Client: The target is a DUF5666 domain-containing protein from Burkholderia.

Target sequence: MSAAHADTAIKDGYSTDAEVVEISQTGVTLNQVPLMRIVLRVDDRGGQREVTIRQYVDLGNMPRAGERVRVVVDKSDPKRVTYMGLAPRKP

Starting minibinder: SNVVRLPNGSTVLLDIEKFKRRAREIIREMLRRGKISRRTARMLLSMVDKVKSVKDISRILRKLKRKGKYEEAALIYSALQEVLASQ

Predicted structure:
Amino acid sequence: MSAAHADTAIKDGYSTDAEVVEISQTGVTLNQVPLMRIVLRVDDRGGQREVTIRQYVDLGNMPRAGERVRVVVDKSDPKRVTYMGLAPRKP
Amino acid sequence: SNVVRLPNGSTVLLDIEKFKRRAREIIREMLRRGKISRRTARMLLSMVDKVKSVKDISRILRKLKRKGKYEEAALIYSALQEVLASQ
Repeated sequence: MSAAHADTAIKDGYSTDAEVVEISQTGVTLNQVPLMRIVLRVDDRGGQREVTIRQYVDLGNMPRAGERVRVVVDKSDPKRVTYMGLAPRKP
Repeated sequence: SNVVRLPNGSTVLLDIEKFKRRAREIIREMLRRGKISRRTARMLLSMVDKVKSVKDISRILRKLKRKGKYEEAALIYSALQEVLASQ
């Protein structure tokens, strides 16, 4: 149960961009850092796909719905995604 | 403080030593599999050795992401998630 909740570790991934479709609090916090539920539309070679993740997100790095973000995607399980931060703006 | 508050009102302390052990295991496994370089493994292990609290873990993640080392940050975050799930 808890193992399925925490998702397997992303040990071998690649970075790409995504859009935040939806974000909400789960009610769990770690040292005042909330565990967020985030629905992401991830850019993939064959188009876009939606994934839902649960991830602790620091308040200073909190994304909003509609924002472009950078993520890491597991090479062997495309449903395993980790949010990294807002996508860099062009210089 | 390393406290996790669950939706049911209960709390769990993050076991920092368990996090460090798991992070080292993951890093060494990736090195053995040739997925990260020896230089990268040494860097990550050095960062993990210095961890004393959740704040240190957050600092590592910010530093790695600022340097564009997203895949490395994902390894550290994965160790955190695994330990929290096991508690």

Consultant: Every structure and binding outcome here is computed, and none is measured.

Client: The first trial changes binder Tyr70 to Asp and Ser78 to Ala. Tyr70 rests against target Ser15, Arg70 and Met84; Ser78 touches target Ala9 and hydrogen-bonds to Ile10's backbone. Is predicted binding stronger or weaker?

Consultant: Weaker, with no reliable placement on the target. Losing the ring or the hydroxyl could be responsible.

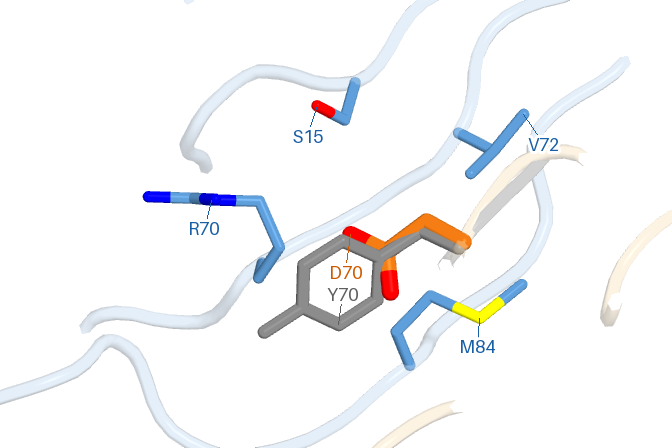
Tyr70 to Asp, overlaid on the earlier pose near target Ser15, Arg70 and Met84, with the old side chain gray, the new orange and target residues blue. Each close-up shows one of several predicted models, with close polar atoms joined by dashes; the discussion ignores those that don't recur across predictions.

Client: Binder Glu71, in helix 4, touches target Tyr14 and hydrogen-bonds to Ser15's backbone. Is Glu71 to Tyr favourable?

Consultant: Unfavourable in the prediction, and the pose is uncertain. A bulky ring probably cannot reproduce the carboxylate's hydrogen bond.

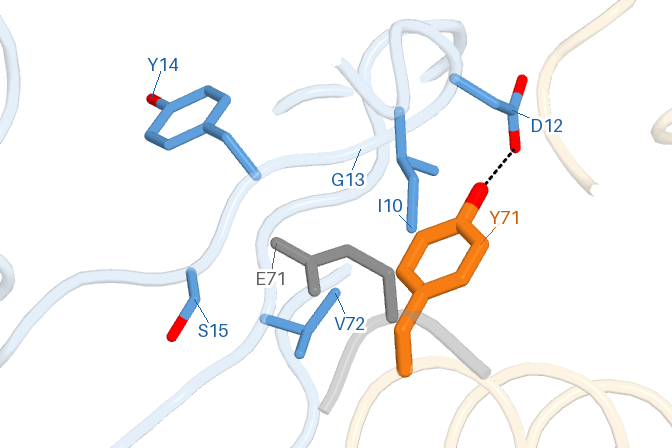
Glu71 to Tyr, with target Gly13, Tyr14 and Ser15.

Client: How does binding shift with Glu71 to Leu plus Tyr77 to Phe? Binder Tyr77 contacts target Gln55 and Thr82 and hydrogen-bonds to Tyr56's backbone.

Consultant: Downward, by prediction, without a dependable pose. Both substitutions remove hydrogen-bonding groups, so either might matter.

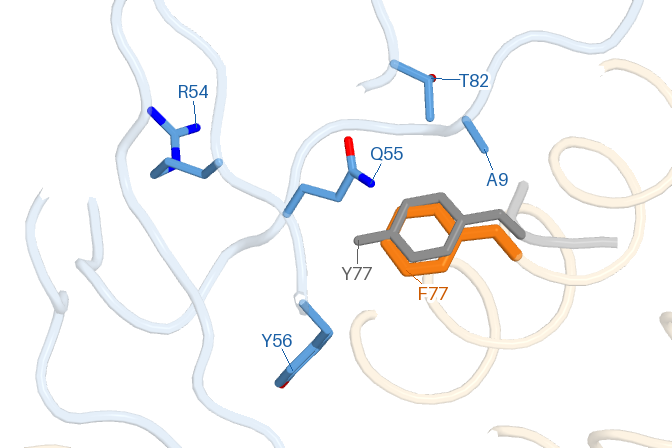
Tyr77 to Phe, with target Gln55, Tyr56 and Thr82.

Client: Binder Val4, in strand 1, grazes target Val28, Thr29, Leu30 and Tyr56, while Leu75 meets target Lys11. Do Val4 to Ala and Leu75 to Met bind better or worse?

Consultant: Far better in the model, making this the running best. Met75 still meets target Lys11, and Ala4 remains marginal. Binder Ala73 gains target Met84, while Ser78 loses target Ala9. Flexible methionine may fit lysine's hydrocarbon stem better, though neither substitution is isolated.

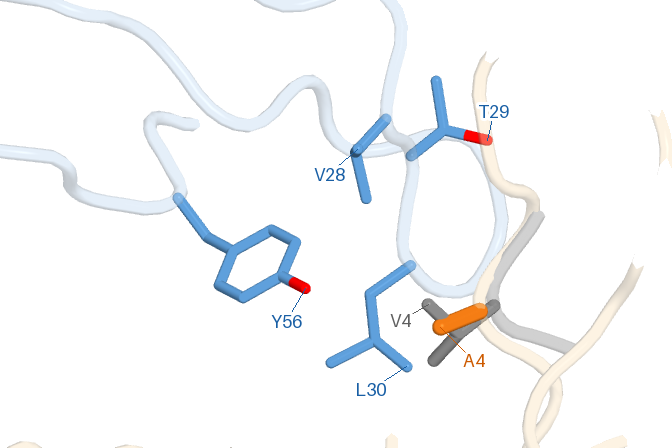
Val4 to Ala, with target Val28, Thr29, Leu30 and Tyr56.

Client: Binder Arg22 now hydrogen-bonds to target Thr8, which Glu82 brushes. Do Arg22 to Glu and Glu82 to Tyr make a stronger binder or a weaker one?

Consultant: A far weaker one is predicted, with no trustworthy pose. Losing arginine's hydrogen bond is one possible cause.

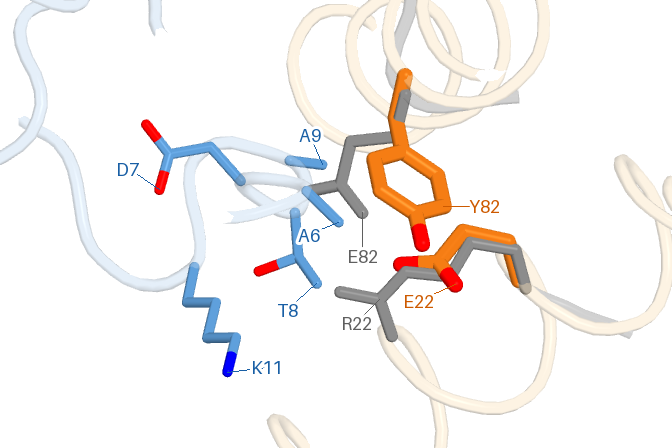
Arg22 to Glu and Glu82 to Tyr, with target Thr8, Ala9 and Lys11.

Client: Binder Arg5 pairs backbone to backbone with target Thr29, and Glu71 still bonds to target Ser15. Are Arg5 to Phe and Glu71 to Asp favourable?

Consultant: Strongly unfavourable, as modelled, and the placement is unresolved. Aspartate may be too short to reach target Ser15, but Phe5 could also contribute.

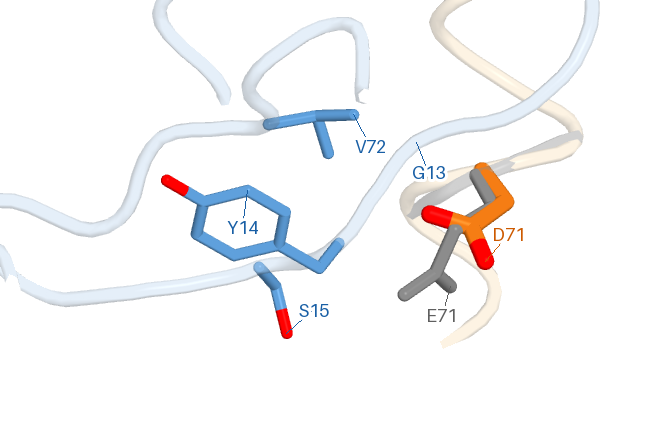
Glu71 to Asp, with target Gly13, Tyr14 and Ser15.

Client: At that same paired position, how does Arg5 to Lys alone shift binding?

Consultant: Predicted binding rises, and Lys5 joins the running best. The pairing persists, while binder Glu29, Tyr70 and Glu71 gain packing against target Lys11, Ser15 and Tyr14, respectively. The local contacts don't explain the gain.

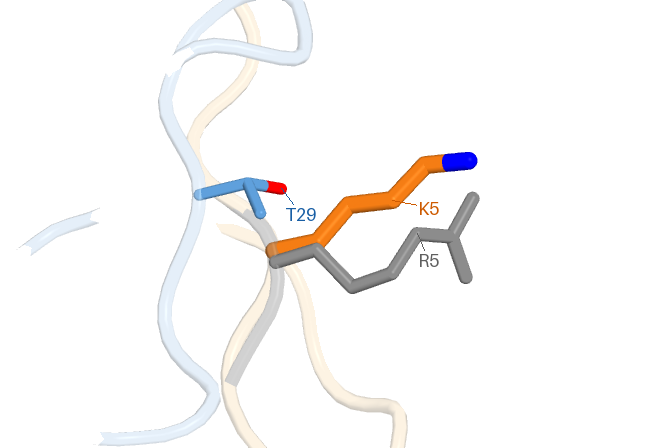
Arg5 to Lys, with target Thr29.

Client: Binder Ala4 skims target Thr29, Leu30 and Tyr56; Val12, in strand 2, has no lasting target contact. Are Ala4 to Val and Val12 to Phe better or worse?

Consultant: Better, by prediction, and both carry forward. Val4 brushes target Val28 again, Phe12 makes no stable contact, and binder Tyr77 loses packing on target Tyr56. That leaves the gain unexplained, although the reversal hints that Met75 drove the earlier one.

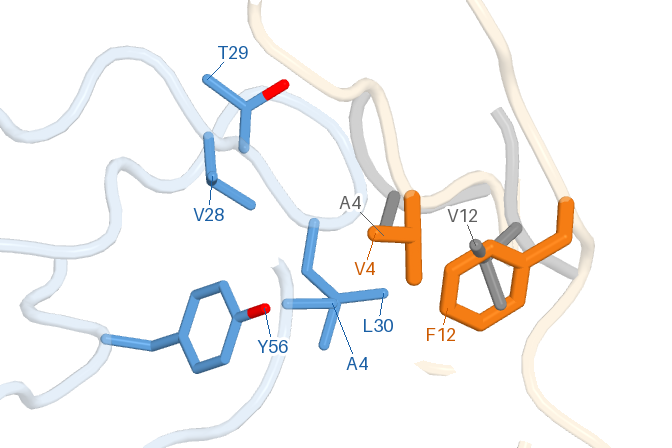
Ala4 to Val and Val12 to Phe, with target Val28, Thr29 and Leu30.

Client: Binder Leu14, in a loop, grazes target Leu30, and Lys65, in helix 3, lies against target Met84. Is binding stronger or weaker with Leu14 to Arg and Lys65 to Leu?

Consultant: Far weaker in the prediction. Leu65 keeps target Met84, but Arg14 finds no steady partner. The binder moves, losing its backbone bonds to target Thr29 and Asn31, which probably accounts for much of the drop.

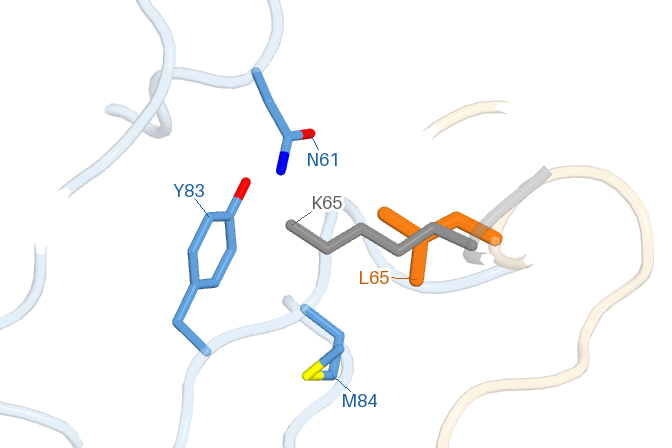
Lys65 to Leu, with target Asn61, Tyr83 and Met84.

Client: Binder Leu6 touches target Val28, and Ser78 contacts target Ala9 and Ile10. Are Leu6 to Tyr and Ser78 to Phe favourable?

Consultant: They look neutral in the model, so neither is kept. Tyr6 retains target Val28, while Phe78 lies against target Lys11 and Arg80. New packing may offset serine's lost hydrogen bond.

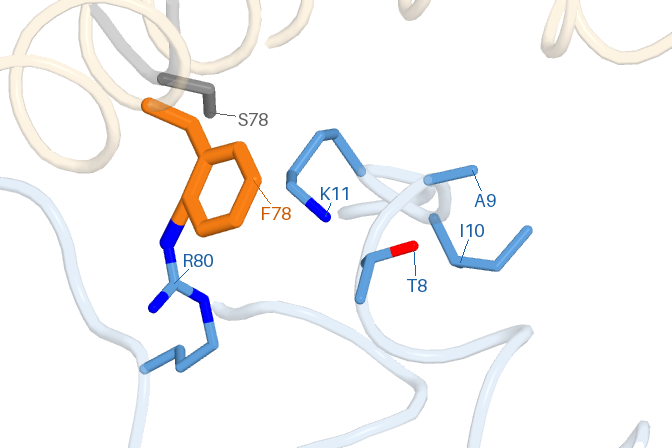
Ser78 to Phe, with target Ala9, Ile10, Lys11 and Arg80.

Client: Binder Leu80, in helix 4, sits against target Leu30. How does Leu80 to Val shift binding?

Consultant: Sharply downward, as computed. Val80 loses that contact, the pose changes, and the bonds to target Thr29 and Asn31 disappear. Leucine's longer reach probably helps hold that edge in place.

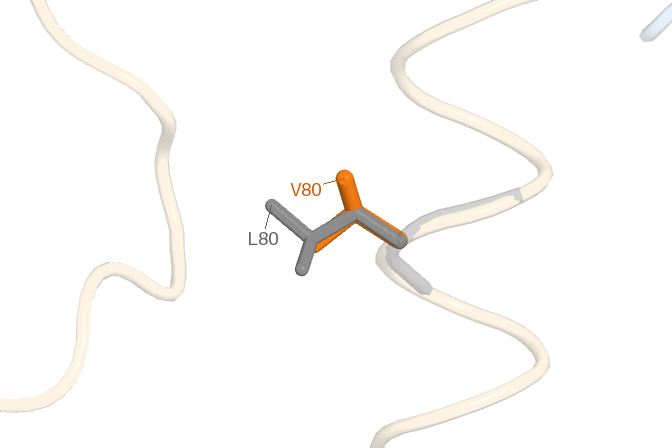
Leu80 to Val, with the old binder overlaid on the new pose.

Client: Back at binder Lys65, beside target Met84, is Lys65 to Glu better or worse?

Consultant: Far worse, by prediction. Glu65 still touches target Met84, but binder Ala73 loses it, and Leu80 loses target Leu30. Both replacements here remove a positive charge, which may matter, though no salt bridge shows why.

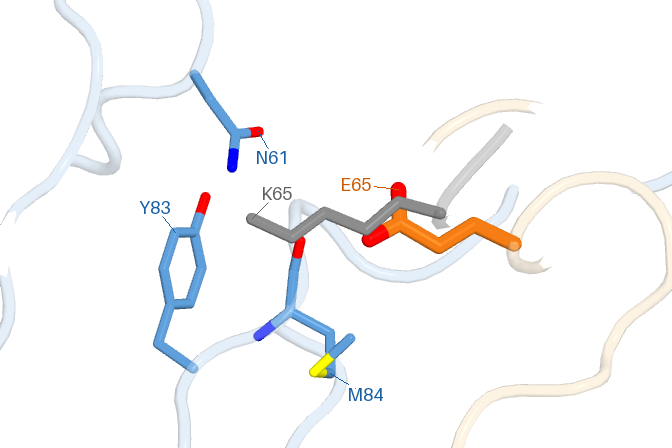
Lys65 to Glu, with target Asn61, Tyr83 and Met84.

Client: Binder Tyr70 covers target Ser15, Arg70 and Met84, and Glu82 touches target Ala9. Do Tyr70 to Lys and Glu82 to Asp strengthen or weaken binding?

Consultant: They are predicted to weaken it greatly, leaving the pose unclear. Both Tyr70 variants suggest the ring matters, but each includes a second substitution.

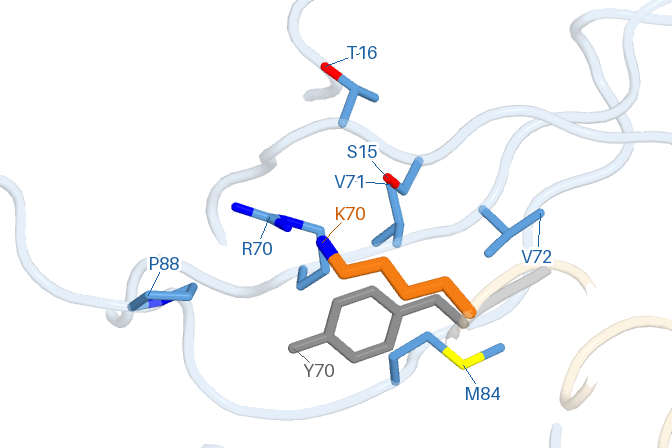
Tyr70 to Lys, overlaid on the earlier pose near target Ser15, Arg70 and Met84.

Client: Binder Met30, in helix 1, contacts target Lys11 and Asp12. Is Met30 to Ala favourable alongside Glu82 to Leu, next to target Ala9?

Consultant: Favourable in the model, and this becomes the running best. Ala30 only grazes target Lys11, Leu82 reaches target His5 and Ala9, and binder Ile26 gains target Ala9, though Tyr70 and Glu71 lose some packing. A nonpolar cluster around target Ala9 may help, but the credit can't be divided.

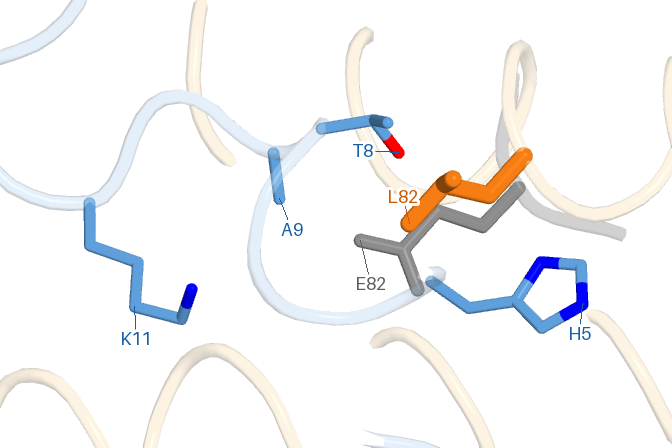
Glu82 to Leu, with target His5, Thr8 and Ala9.

Client: Binder Glu25 touches target Met1, and Leu82 holds target His5 and Ala9. How do Glu25 to Trp and Leu82 to Met shift binding?

Consultant: Steeply downward, in the prediction. Trp25 settles on target Lys11, which binder Met75 loses, and Met82 merely skims target Thr8 and Ala9. Binder Glu71 also loses a bond to target Ser15. Tryptophan may crowd out useful packing.

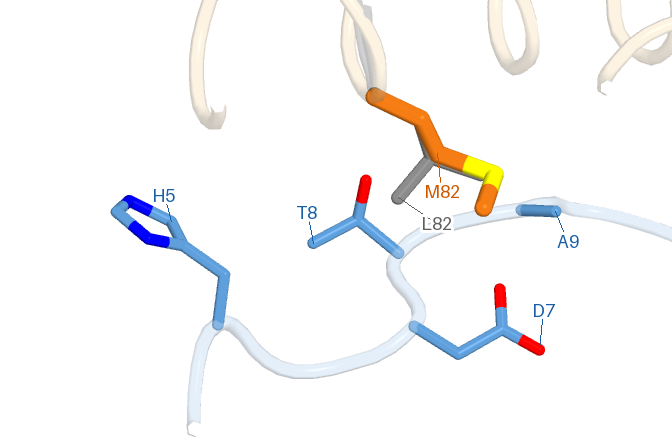
Leu82 to Met, with target His5, Thr8 and Ala9.

Client: Binder Ala73, in helix 4, nestles against target Met84. Is Ala73 to Arg better or worse?

Consultant: Far worse, as modelled. Arg73 has no stable partner, and the binder shifts, losing Lys35's packing on target Asp12 and Arg62's salt bridge to target Asp58. The site probably lacks room for a long, charged side chain.

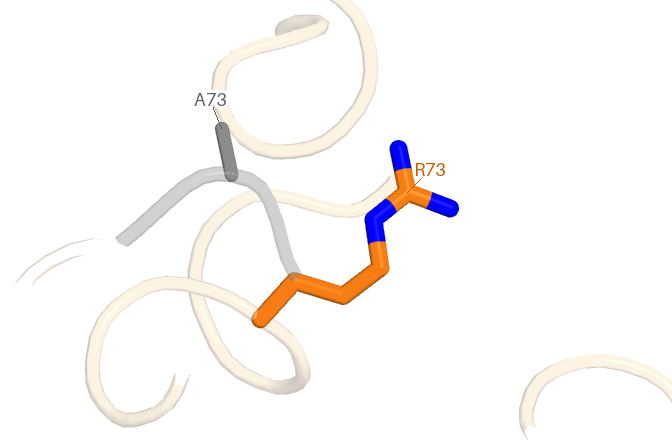
Ala73 to Arg, with the old binder overlaid on the new pose.

Client: Binder Arg33 sits near like-charged target Lys11, and Arg62 pairs with target Asp58. Do Arg33 to Asn and Arg62 to Tyr give stronger or weaker binding?

Consultant: Neither; predicted binding is equivalent, so the running best stands. Both new residues lack steady target contacts, while binder Glu29 gains a salt bridge to target Lys11. Relieved repulsion may balance the lost ion pair.

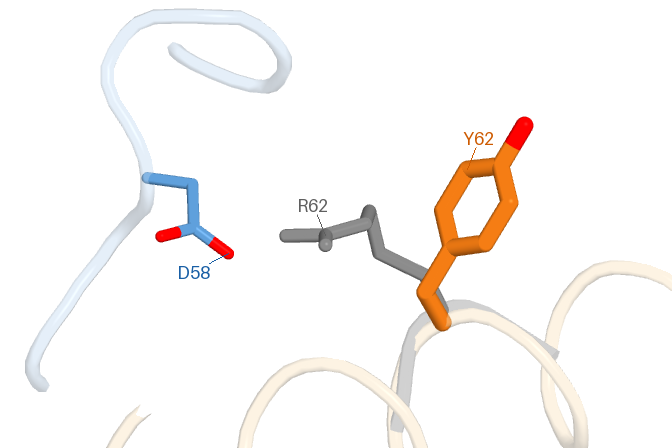
Arg62 to Tyr, with target Asp58.

Client: Which design is best overall?

Consultant: The one carrying Arg5 to Lys, Val12 to Phe, Met30 to Ala, Leu75 to Met and Glu82 to Leu. Its modelled interface is confident, and its predicted binding far exceeds the start's.

Final sequence: SNVVKLPNGSTFLLDIEKFKRRAREIIREALRRGKISRRTARMLLSMVDKVKSVKDISRILRKLKRKGKYEEAAMIYSALQLVLASQ

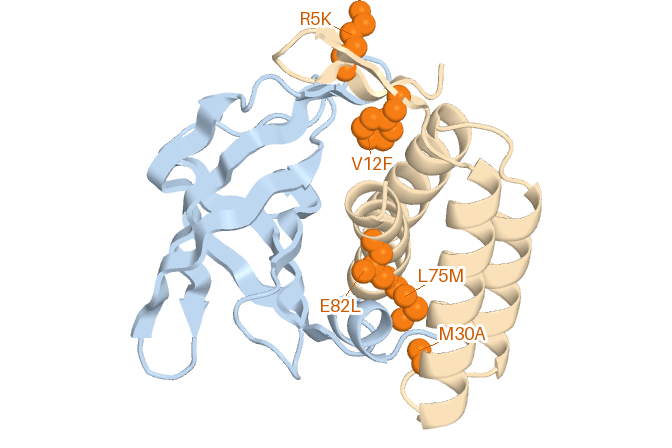
The final complex, target pale blue and binder pale orange, with side chains differing from the start as orange spheres.

Client: What does this target want from a binder?

Consultant: The predictions favor backbone bonds from binder Ser1, Val3 and Lys5 to target Asn31 and Thr29, supported by Leu80 against target Leu30. Binder helix 4 carries much of the rest: Glu71 bonding to target Ser15, and small Ala73 beside target Met84, which Lys65 also touches. Evidence from paired substitutions supports aromatic Tyr70, Tyr77 bonding to target Tyr56, and nonpolar Met75 and Leu82 against target Lys11 and Ala9.

Binder positions 6, 33, 62 and 78 look more tolerant, at least in pairs. The predictions argue against shortening Leu80, putting a large charged residue at 73, making 65 acidic or replacing Glu71.